Client: The target is MazG nucleotide pyrophosphohydrolase, from the Terrabacteria group.

Target sequence: MPDHSAAVRAFHEAIGMELPDTPQLPSLAVQALRQTLLQEEYTELQAAVNAGDLVAIAQEAADLLYVTYGLCLTYGIDLNPVFAEVHRANLAKTTGPRRADGKQLKPADWQPPDVASVLAQQAPPFRDA

Starting minibinder: DNDEREIRQTARELLAMMMDDKSREEIEEIVDRIVDAFEEKGPESVEEAREAIREVLEEAKED

Co-folded model of the target and the binder:
Amino acid sequence: MPDHSAAVRAFHEAIGMELPDTPQLPSLAVQALRQTLLQEEYTELQAAVNAGDLVAIAQEAADLLYVTYGLCLTYGIDLNPVFAEVHRANLAKTTGPRRADGKQLKPADWQPPDVASVLAQQAPPFRDA
Amino acid sequence: DNDEREIRQTARELLAMMMDDKSREEIEEIVDRIVDAFEEKGPESVEEAREAIREVLEEAKED
Repeated sequence: MPDHSAAVRAFHEAIGMELPDTPQLPSLAVQALRQTLLQEEYTELQAAVNAGDLVAIAQEAADLLYVTYGLCLTYGIDLNPVFAEVHRANLAKTTGPRRADGKQLKPADWQPPDVASVLAQQAPPFRDA
Repeated sequence: DNDEREIRQTARELLAMMMDDKSREEIEEIVDRIVDAFEEKGPESVEEAREAIREVLEEAKED
């Protein structure tokens, strides 16, 4: 599978950004700018969908993913293993019983994604020096 | 100082996506206006900072 986090990291390093090594909140200004980026790309995807423009839909969907990875990188988050844990939880929901009206129920022992543990594994090990 | 550098690079990324018809010089002027707005308004939350950004961007689109 393509490593989207690595690709987006390479881009941001190429334009001279110093990205955090561990999950953390950046400055309020960076948080706001990253949120504005997401909103803009979502708005462009929405406009492409409304226009029925399949090429624009594909491009804007990729752009939205790109800026989502960019947001996570400025927060020091590797999104790839977080996505995998979310996927595990989502897929597990489909193993439960179906109700008579066809609604898919999650199993009784379903566990939500444990994102805190995933992020804790992204902190670098403590150095002795 | 490191914060300002990150703010400017992030703003450049945003403007490159939003305003593909503006020159490099025009982009840097809008980046300056964003940084000035943060300094002048001193936002204390992400939502306040977003509003400051939105005001600059709306004004720049009319330019």

Consultant: None of these binders has been made or tested, so all structures and binding outcomes are predictions.

Client: In the first trial, is the binder replacement S45Y likely to harm binding?

Consultant: Yes, it is likely very harmful. The binder's loop residue Ser45 only grazes target Leu28, and with tyrosine there is no reliable bound pose. The loop may not accommodate a large ring.

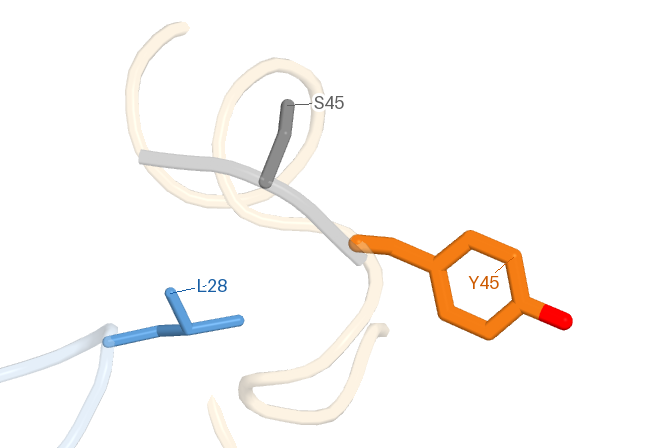
S45Y overlaid on the parent's pose near target Leu28, with the old side chain gray, the new one orange and the target blue. Only one of the repeated predictions is pictured each time, with dashes for its possible hydrogen bonds; the discussion ignores those that don't recur across predictions.

Client: Do you estimate that E13M, S45P and I53K together improve, impair or maintain binding?

Consultant: They likely impair it severely. Binder Glu13 hydrogen-bonds to target His12 and forms a salt bridge with Arg34, while binder Ile53 rests against target Ala32 and Leu33. Methionine cannot form that bridge, and lysine brings charge to a nonpolar patch. No convincing complex emerges, though no single replacement can be blamed.

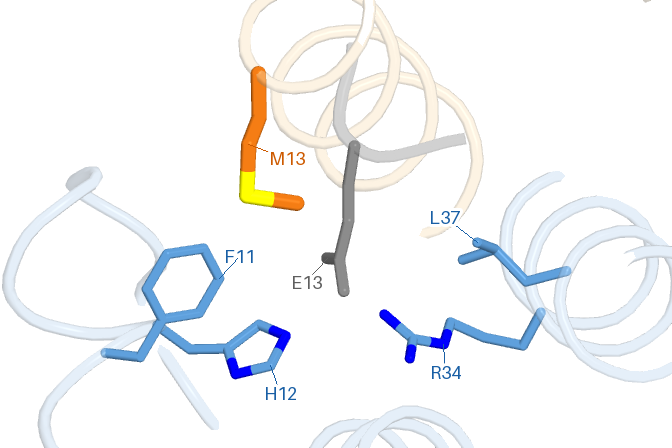
E13M overlaid on the parent's pose, with target Phe11, His12, Arg34 and Leu37.

Client: Rank T10H against the parent sequence: which binds more strongly?

Consultant: The variant is predicted to be stronger. Binder Thr10 touches target Leu33 and Arg34. Histidine keeps both, reaches target Met17, Val30 and Thr74, and hydrogen-bonds to Arg34. Its polar ring seems to fill space that threonine leaves empty. T10H joins the parent sequence.

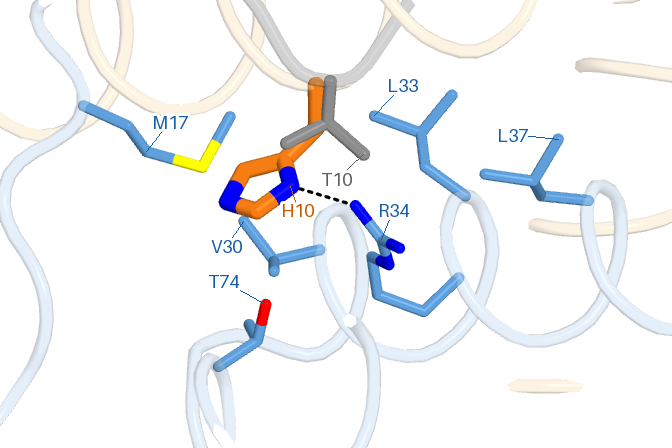
T10H among target Met17, Val30, Leu33, Arg34, Leu37 and Thr74.

Client: Summarise what M18P means for binding.

Consultant: Greatly reduced binding is predicted. Binder Met18 lies against target Glu40, whereas proline makes no lasting contact, and binder Ala11 loses target Leu33. Proline lacks a backbone amide hydrogen and probably distorts the end of the first helix.

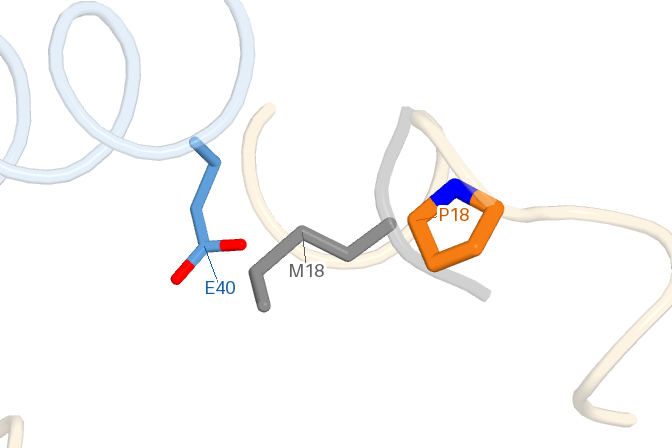
M18P beside target Glu40.

Client: In what direction, if any, would K22R move binding?

Consultant: It is expected to stay about level. Neither lysine nor arginine engages the target steadily from this binder loop, and both carry the same charge. The parent sequence keeps Lys22.

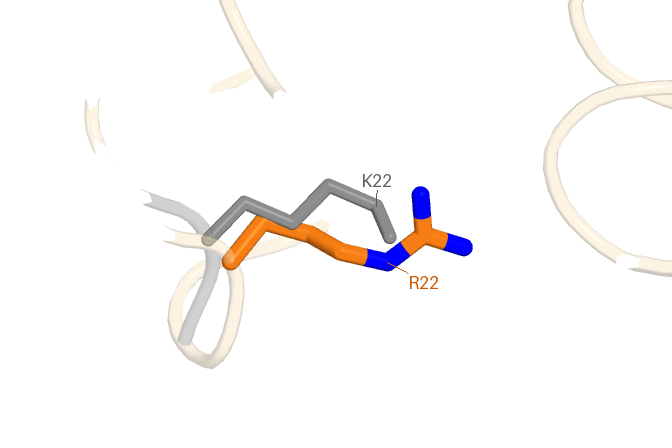
K22R, with no target residue near enough to draw.

Client: If we make A11R, do we lose affinity?

Consultant: Yes, predicted affinity falls sharply. Binder Ala11 sits against target Leu33, and the arginine variant cannot be placed with confidence. A long, charged side chain probably fits poorly where a methyl group meets leucine.

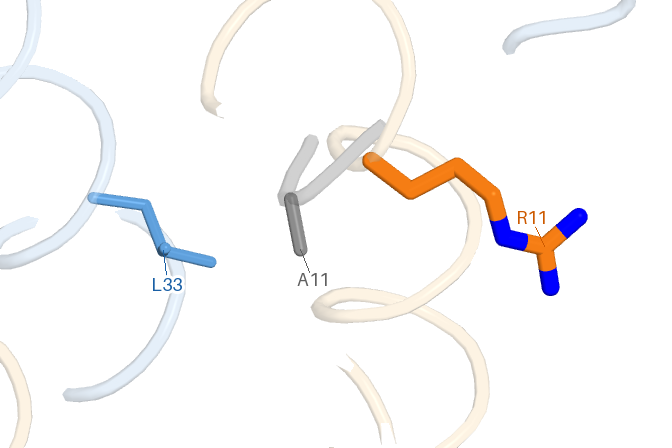
A11R beside target Leu33.

Client: Is combining Q9A, M18A and I53V likely to be harmful?

Consultant: No, it is likely neutral. Binder Ala9 loses glutamine's hydrogen bond to the backbone of target Gly16 but still touches target Met17, and binder Ala18 keeps target Glu40. Binder Val53 retains target Leu33 and trades Ala32 for Thr36. The smaller side chains seem to preserve enough packing, but they are not carried forward.

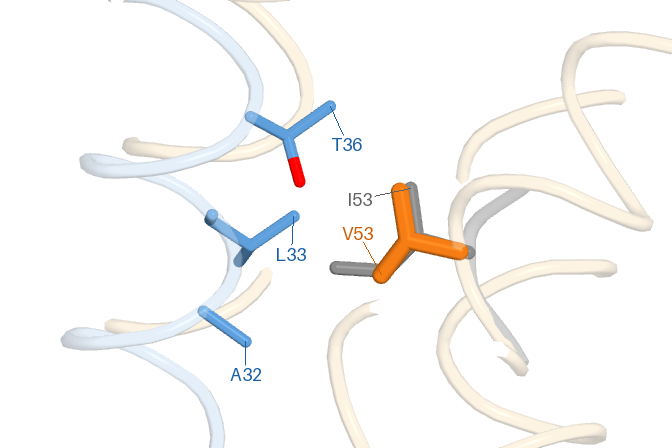
I53V with target Ala32, Leu33 and Thr36.

Client: Would you expect L14Y to improve, impair or maintain binding?

Consultant: It likely maintains it. Like binder Leu14, tyrosine contacts target Thr36 and Leu37, and it adds Glu40. Elsewhere, binder Lys61 gains a salt bridge to target Glu40, while binder Glu13 and Ile53 lose some packing. Gains and losses may cancel, and Leu14 stays.

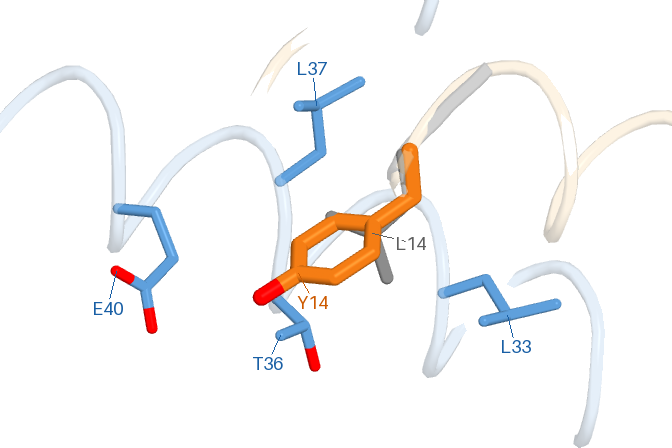
L14Y with target Leu33, Thr36, Leu37 and Glu40.

Client: Which binds more strongly, the parent sequence or a variant with A11V, L14I and F38V?

Consultant: The parent sequence, by a wide predicted margin. Binder Val11 still meets target Leu33, Ile14 keeps target Leu37 but exchanges Thr36 for Leu33, and Val38 hardly reaches target Ala29, which phenylalanine covers. Losing that ring may matter, as may putting beta-branched residues into helices, but this trial cannot separate the causes.

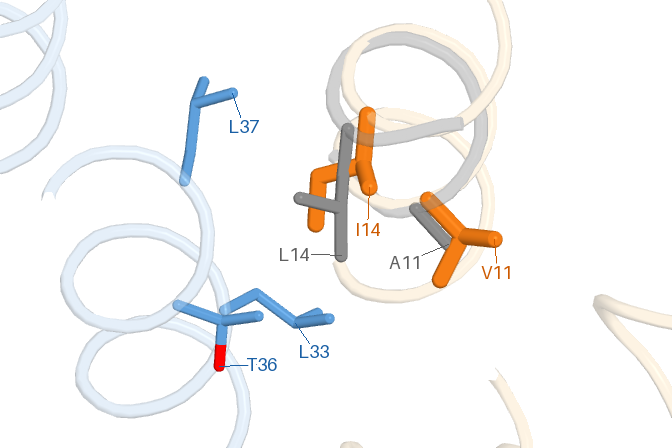
L14I and A11V with target Leu33, Thr36 and Leu37.

Client: What is the binding consequence of R5K?

Consultant: Essentially unaltered binding is predicted. Neither side chain at binder position 5 holds a stable contact with the target, so Arg5 remains.

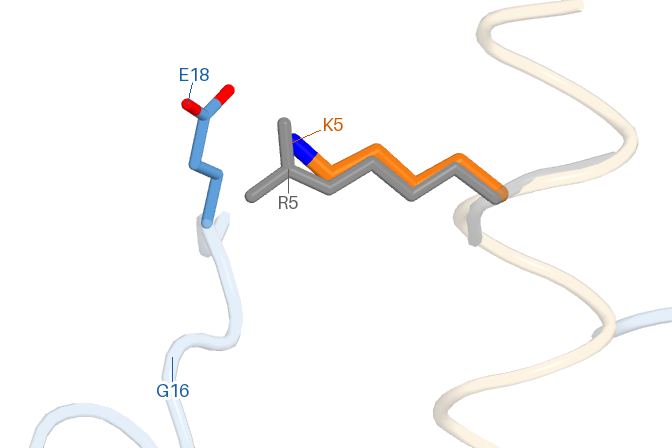
R5K with target Gly16 and Glu18.

Client: Which way, if at all, would S45W move binding?

Consultant: Steeply downward, by prediction. Serine's light touch on target Leu28 gives way to a complex with no dependable arrangement. As with tyrosine, bulk may upset this binder loop.

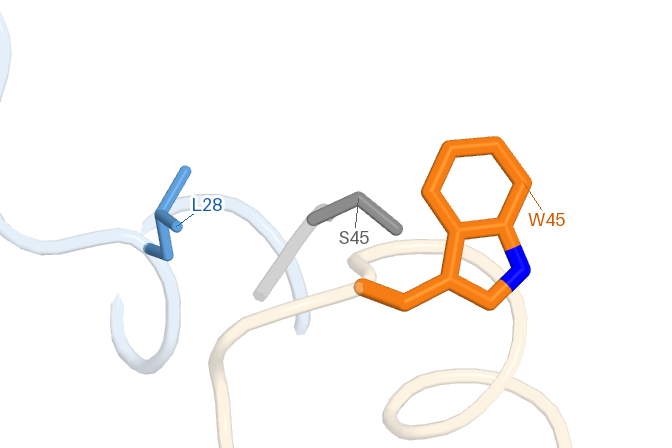
S45W near target Leu28.

Client: Do we lose affinity with H10I?

Consultant: Yes, computed affinity falls. Binder Ile10 still contacts target Met17, Val30, Leu33 and Arg34, but loses Thr74 and the hydrogen bond to Arg34. This suggests that histidine offers more than nonpolar bulk.

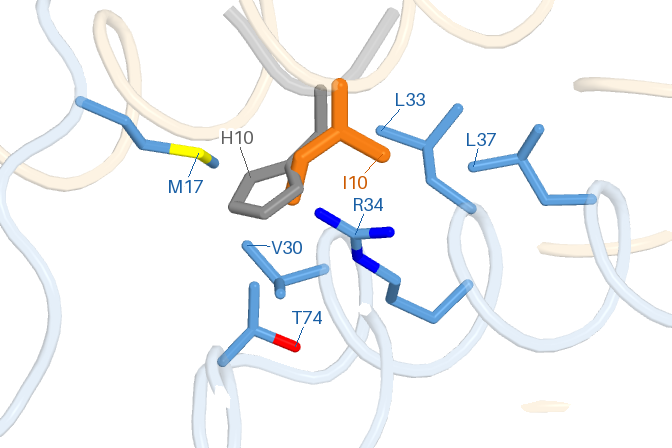
H10I among target Met17, Val30, Leu33, Arg34, Leu37 and Thr74.

Client: Are E13R, M17I and F38W together likely to hurt binding?

Consultant: Yes, a severe loss is expected. In the parent sequence, binder Glu13 pairs with target Arg34, binder Met17 meets target Leu37 and Val67, and binder Phe38 covers target Ala29. The variant has no trustworthy pose. Repulsion between the new arginine and target Arg34 is plausible, though either other replacement could contribute.

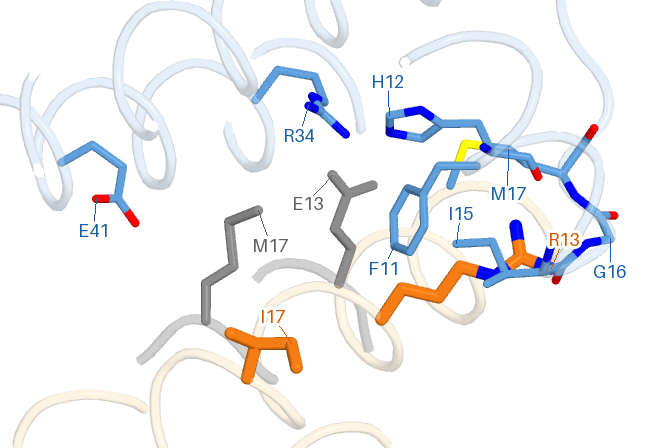
E13R and M17I overlaid on the parent's pose, with target residues including His12, Arg34 and Glu41.

Client: Estimate whether S45L improves, impairs or maintains binding.

Consultant: It likely impairs it greatly. With leucine replacing the serine near target Leu28, the binder finds no well-defined position. The difficulty apparently extends beyond aromatic rings.

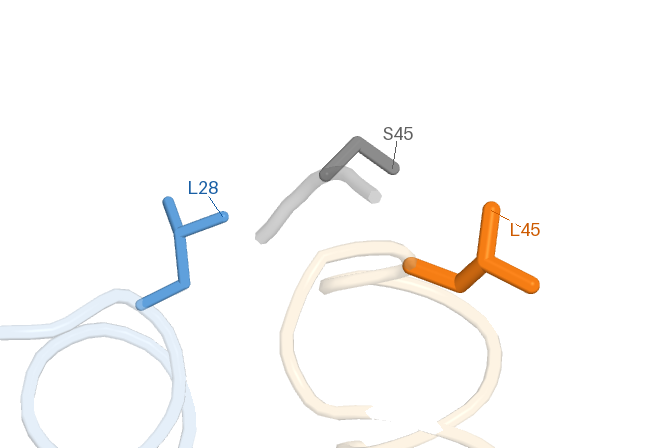
S45L near target Leu28.

Client: How does S45R rank against the parent sequence?

Consultant: The parent sequence is predicted to bind far more strongly. Arginine also leaves the pose uncertain. Serine's faint contact with target Leu28 does not explain such sensitivity, so its small size or its effect on loop shape may be what counts.

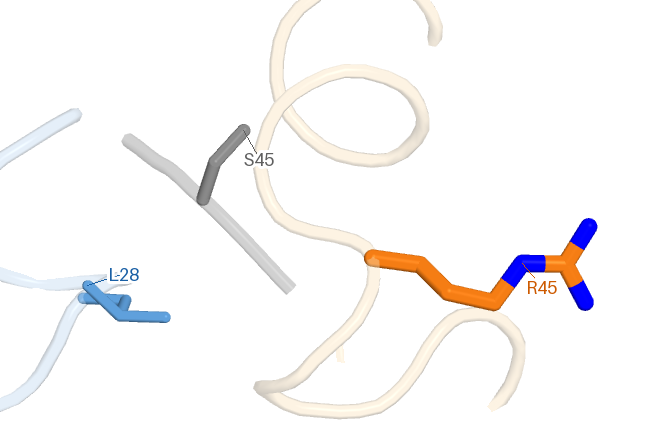
S45R overlaid on the parent's pose near target Leu28.

Client: Summarise the effect of A49Y on binding.

Consultant: Enhanced binding is predicted. Binder Ala49 only brushes target Leu28 and Ala32, whereas tyrosine lies against both and adds Ala29. Its ring seems to cover a nonpolar patch that alanine scarcely reaches, outweighing the lost contact between binder Ala11 and target Leu33. A49Y is carried forward.

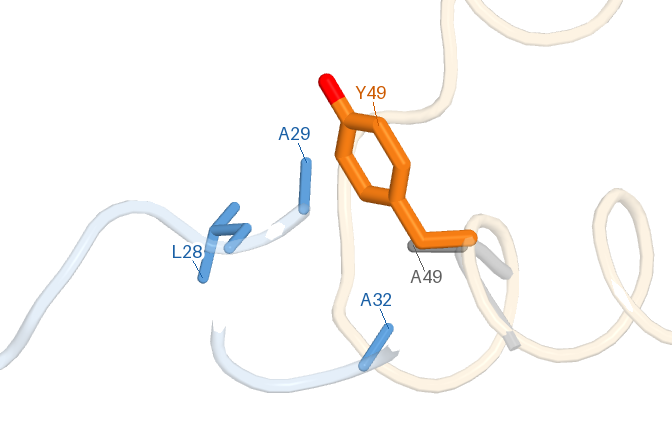
A49Y with target Leu28, Ala29 and Ala32.

Client: In what direction, if any, would M18A, M19L and R50K together move binding?

Consultant: Upward, according to the prediction. Binder Ala18 keeps target Glu40, and position 19 makes no lasting contact before or after. Binder Lys50 touches target Ala32 and Gln35 as arginine does, but hydrogen-bonds to Gln35 instead of Thr36. Binder Met17, Ile53 and Leu57 also gain contacts with target Val67, Thr36 and Glu40, respectively. The helices may settle more closely, though no single replacement earns the credit. All three enter the parent sequence.

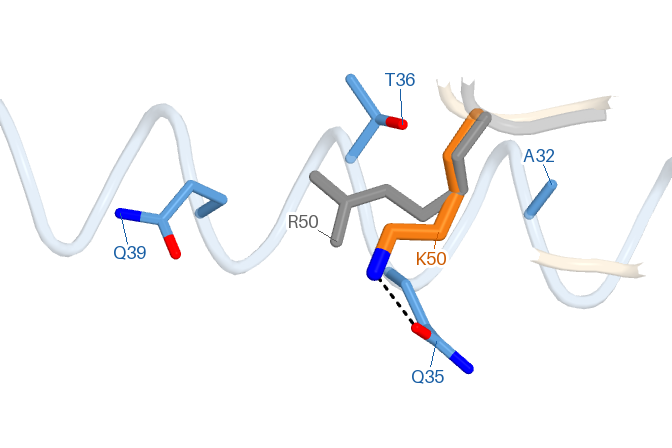
R50K with target Ala32, Gln35, Thr36 and Gln39.

Client: If we make Q9P, does affinity drop?

Consultant: No, predicted affinity is about the same. Proline touches target Met17 as binder Gln9 does. Binder Glu6 gains a hydrogen bond to target Ser27, while binder Met17 loses target Asp63. The contacts do not explain why the helix tolerates proline here. Gln9 stays.

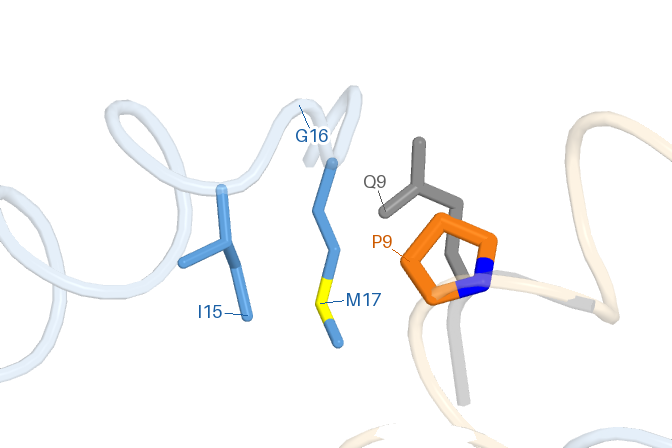
Q9P with target Ile15, Gly16 and Met17.

Client: Is L14H likely to be harmful to binding?

Consultant: Yes, it is likely very harmful. Histidine meets target Thr36 and Leu37 just as binder Leu14 does, although binder Leu57 loses target Glu40. Those contacts hardly account for so large a drop. Since tyrosine is tolerated in an earlier parent sequence, histidine's greater polarity is a likelier cause than its size.

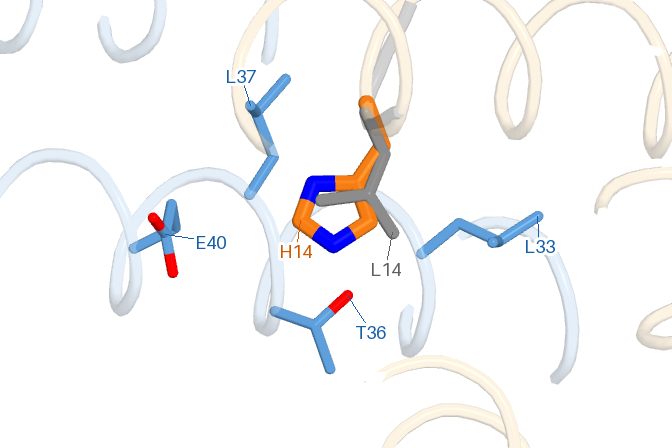
L14H with target Leu33, Thr36, Leu37 and Glu40.

Client: Which design is best overall?

Consultant: The one carrying T10H, M18A, M19L, A49Y and R50K. It is predicted to bind far better than the starting design, with a confidently modelled interface.

Final sequence: DNDEREIRQHARELLAMALDDKSREEIEEIVDRIVDAFEEKGPESVEEYKEAIREVLEEAKED

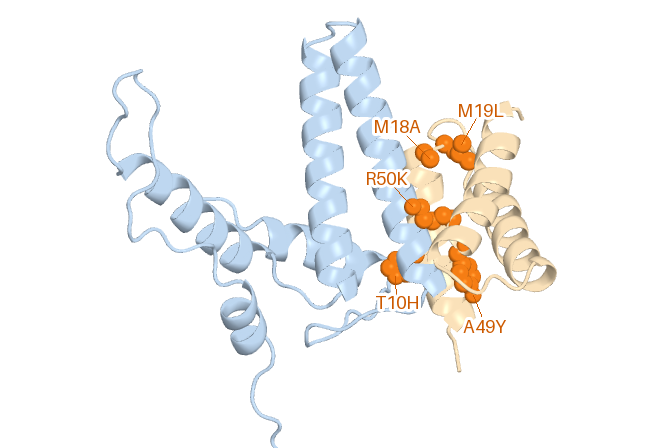
The final complex, with the target pale blue, the binder pale orange and side chains that differ from the start as orange spheres.

Client: What does this target want from a binder?

Consultant: The predictions favor close packing along the target helix from Leu28 to Glu41, supported by a few polar contacts. On the binder's first helix, they favor histidine at position 10, which both packs and hydrogen-bonds to target Arg34, and a largely nonpolar residue at 14, leucine or tyrosine, against target Thr36 and Leu37. The best design also keeps Glu13 for target His12 and Arg34, and its own Met17 for target Leu37 and Val67.

Further along the binder, they favor tyrosine at 49 over target Leu28, Ala29 and Ala32, with binder Phe38 and Ile53 supplying nonpolar packing nearby. Alanine suffices at 18, and lysine at 50 offers a hydrogen bond to target Gln35. The evidence for positions 13, 17, 38, 50 and 53, and for Ala18, comes only from combined replacements, so it is less certain.

The predictions disfavor large side chains in place of binder Ser45, arginine at 11, histidine at 14 and proline at 18. They favor keeping Ser45 even though it scarcely meets the target.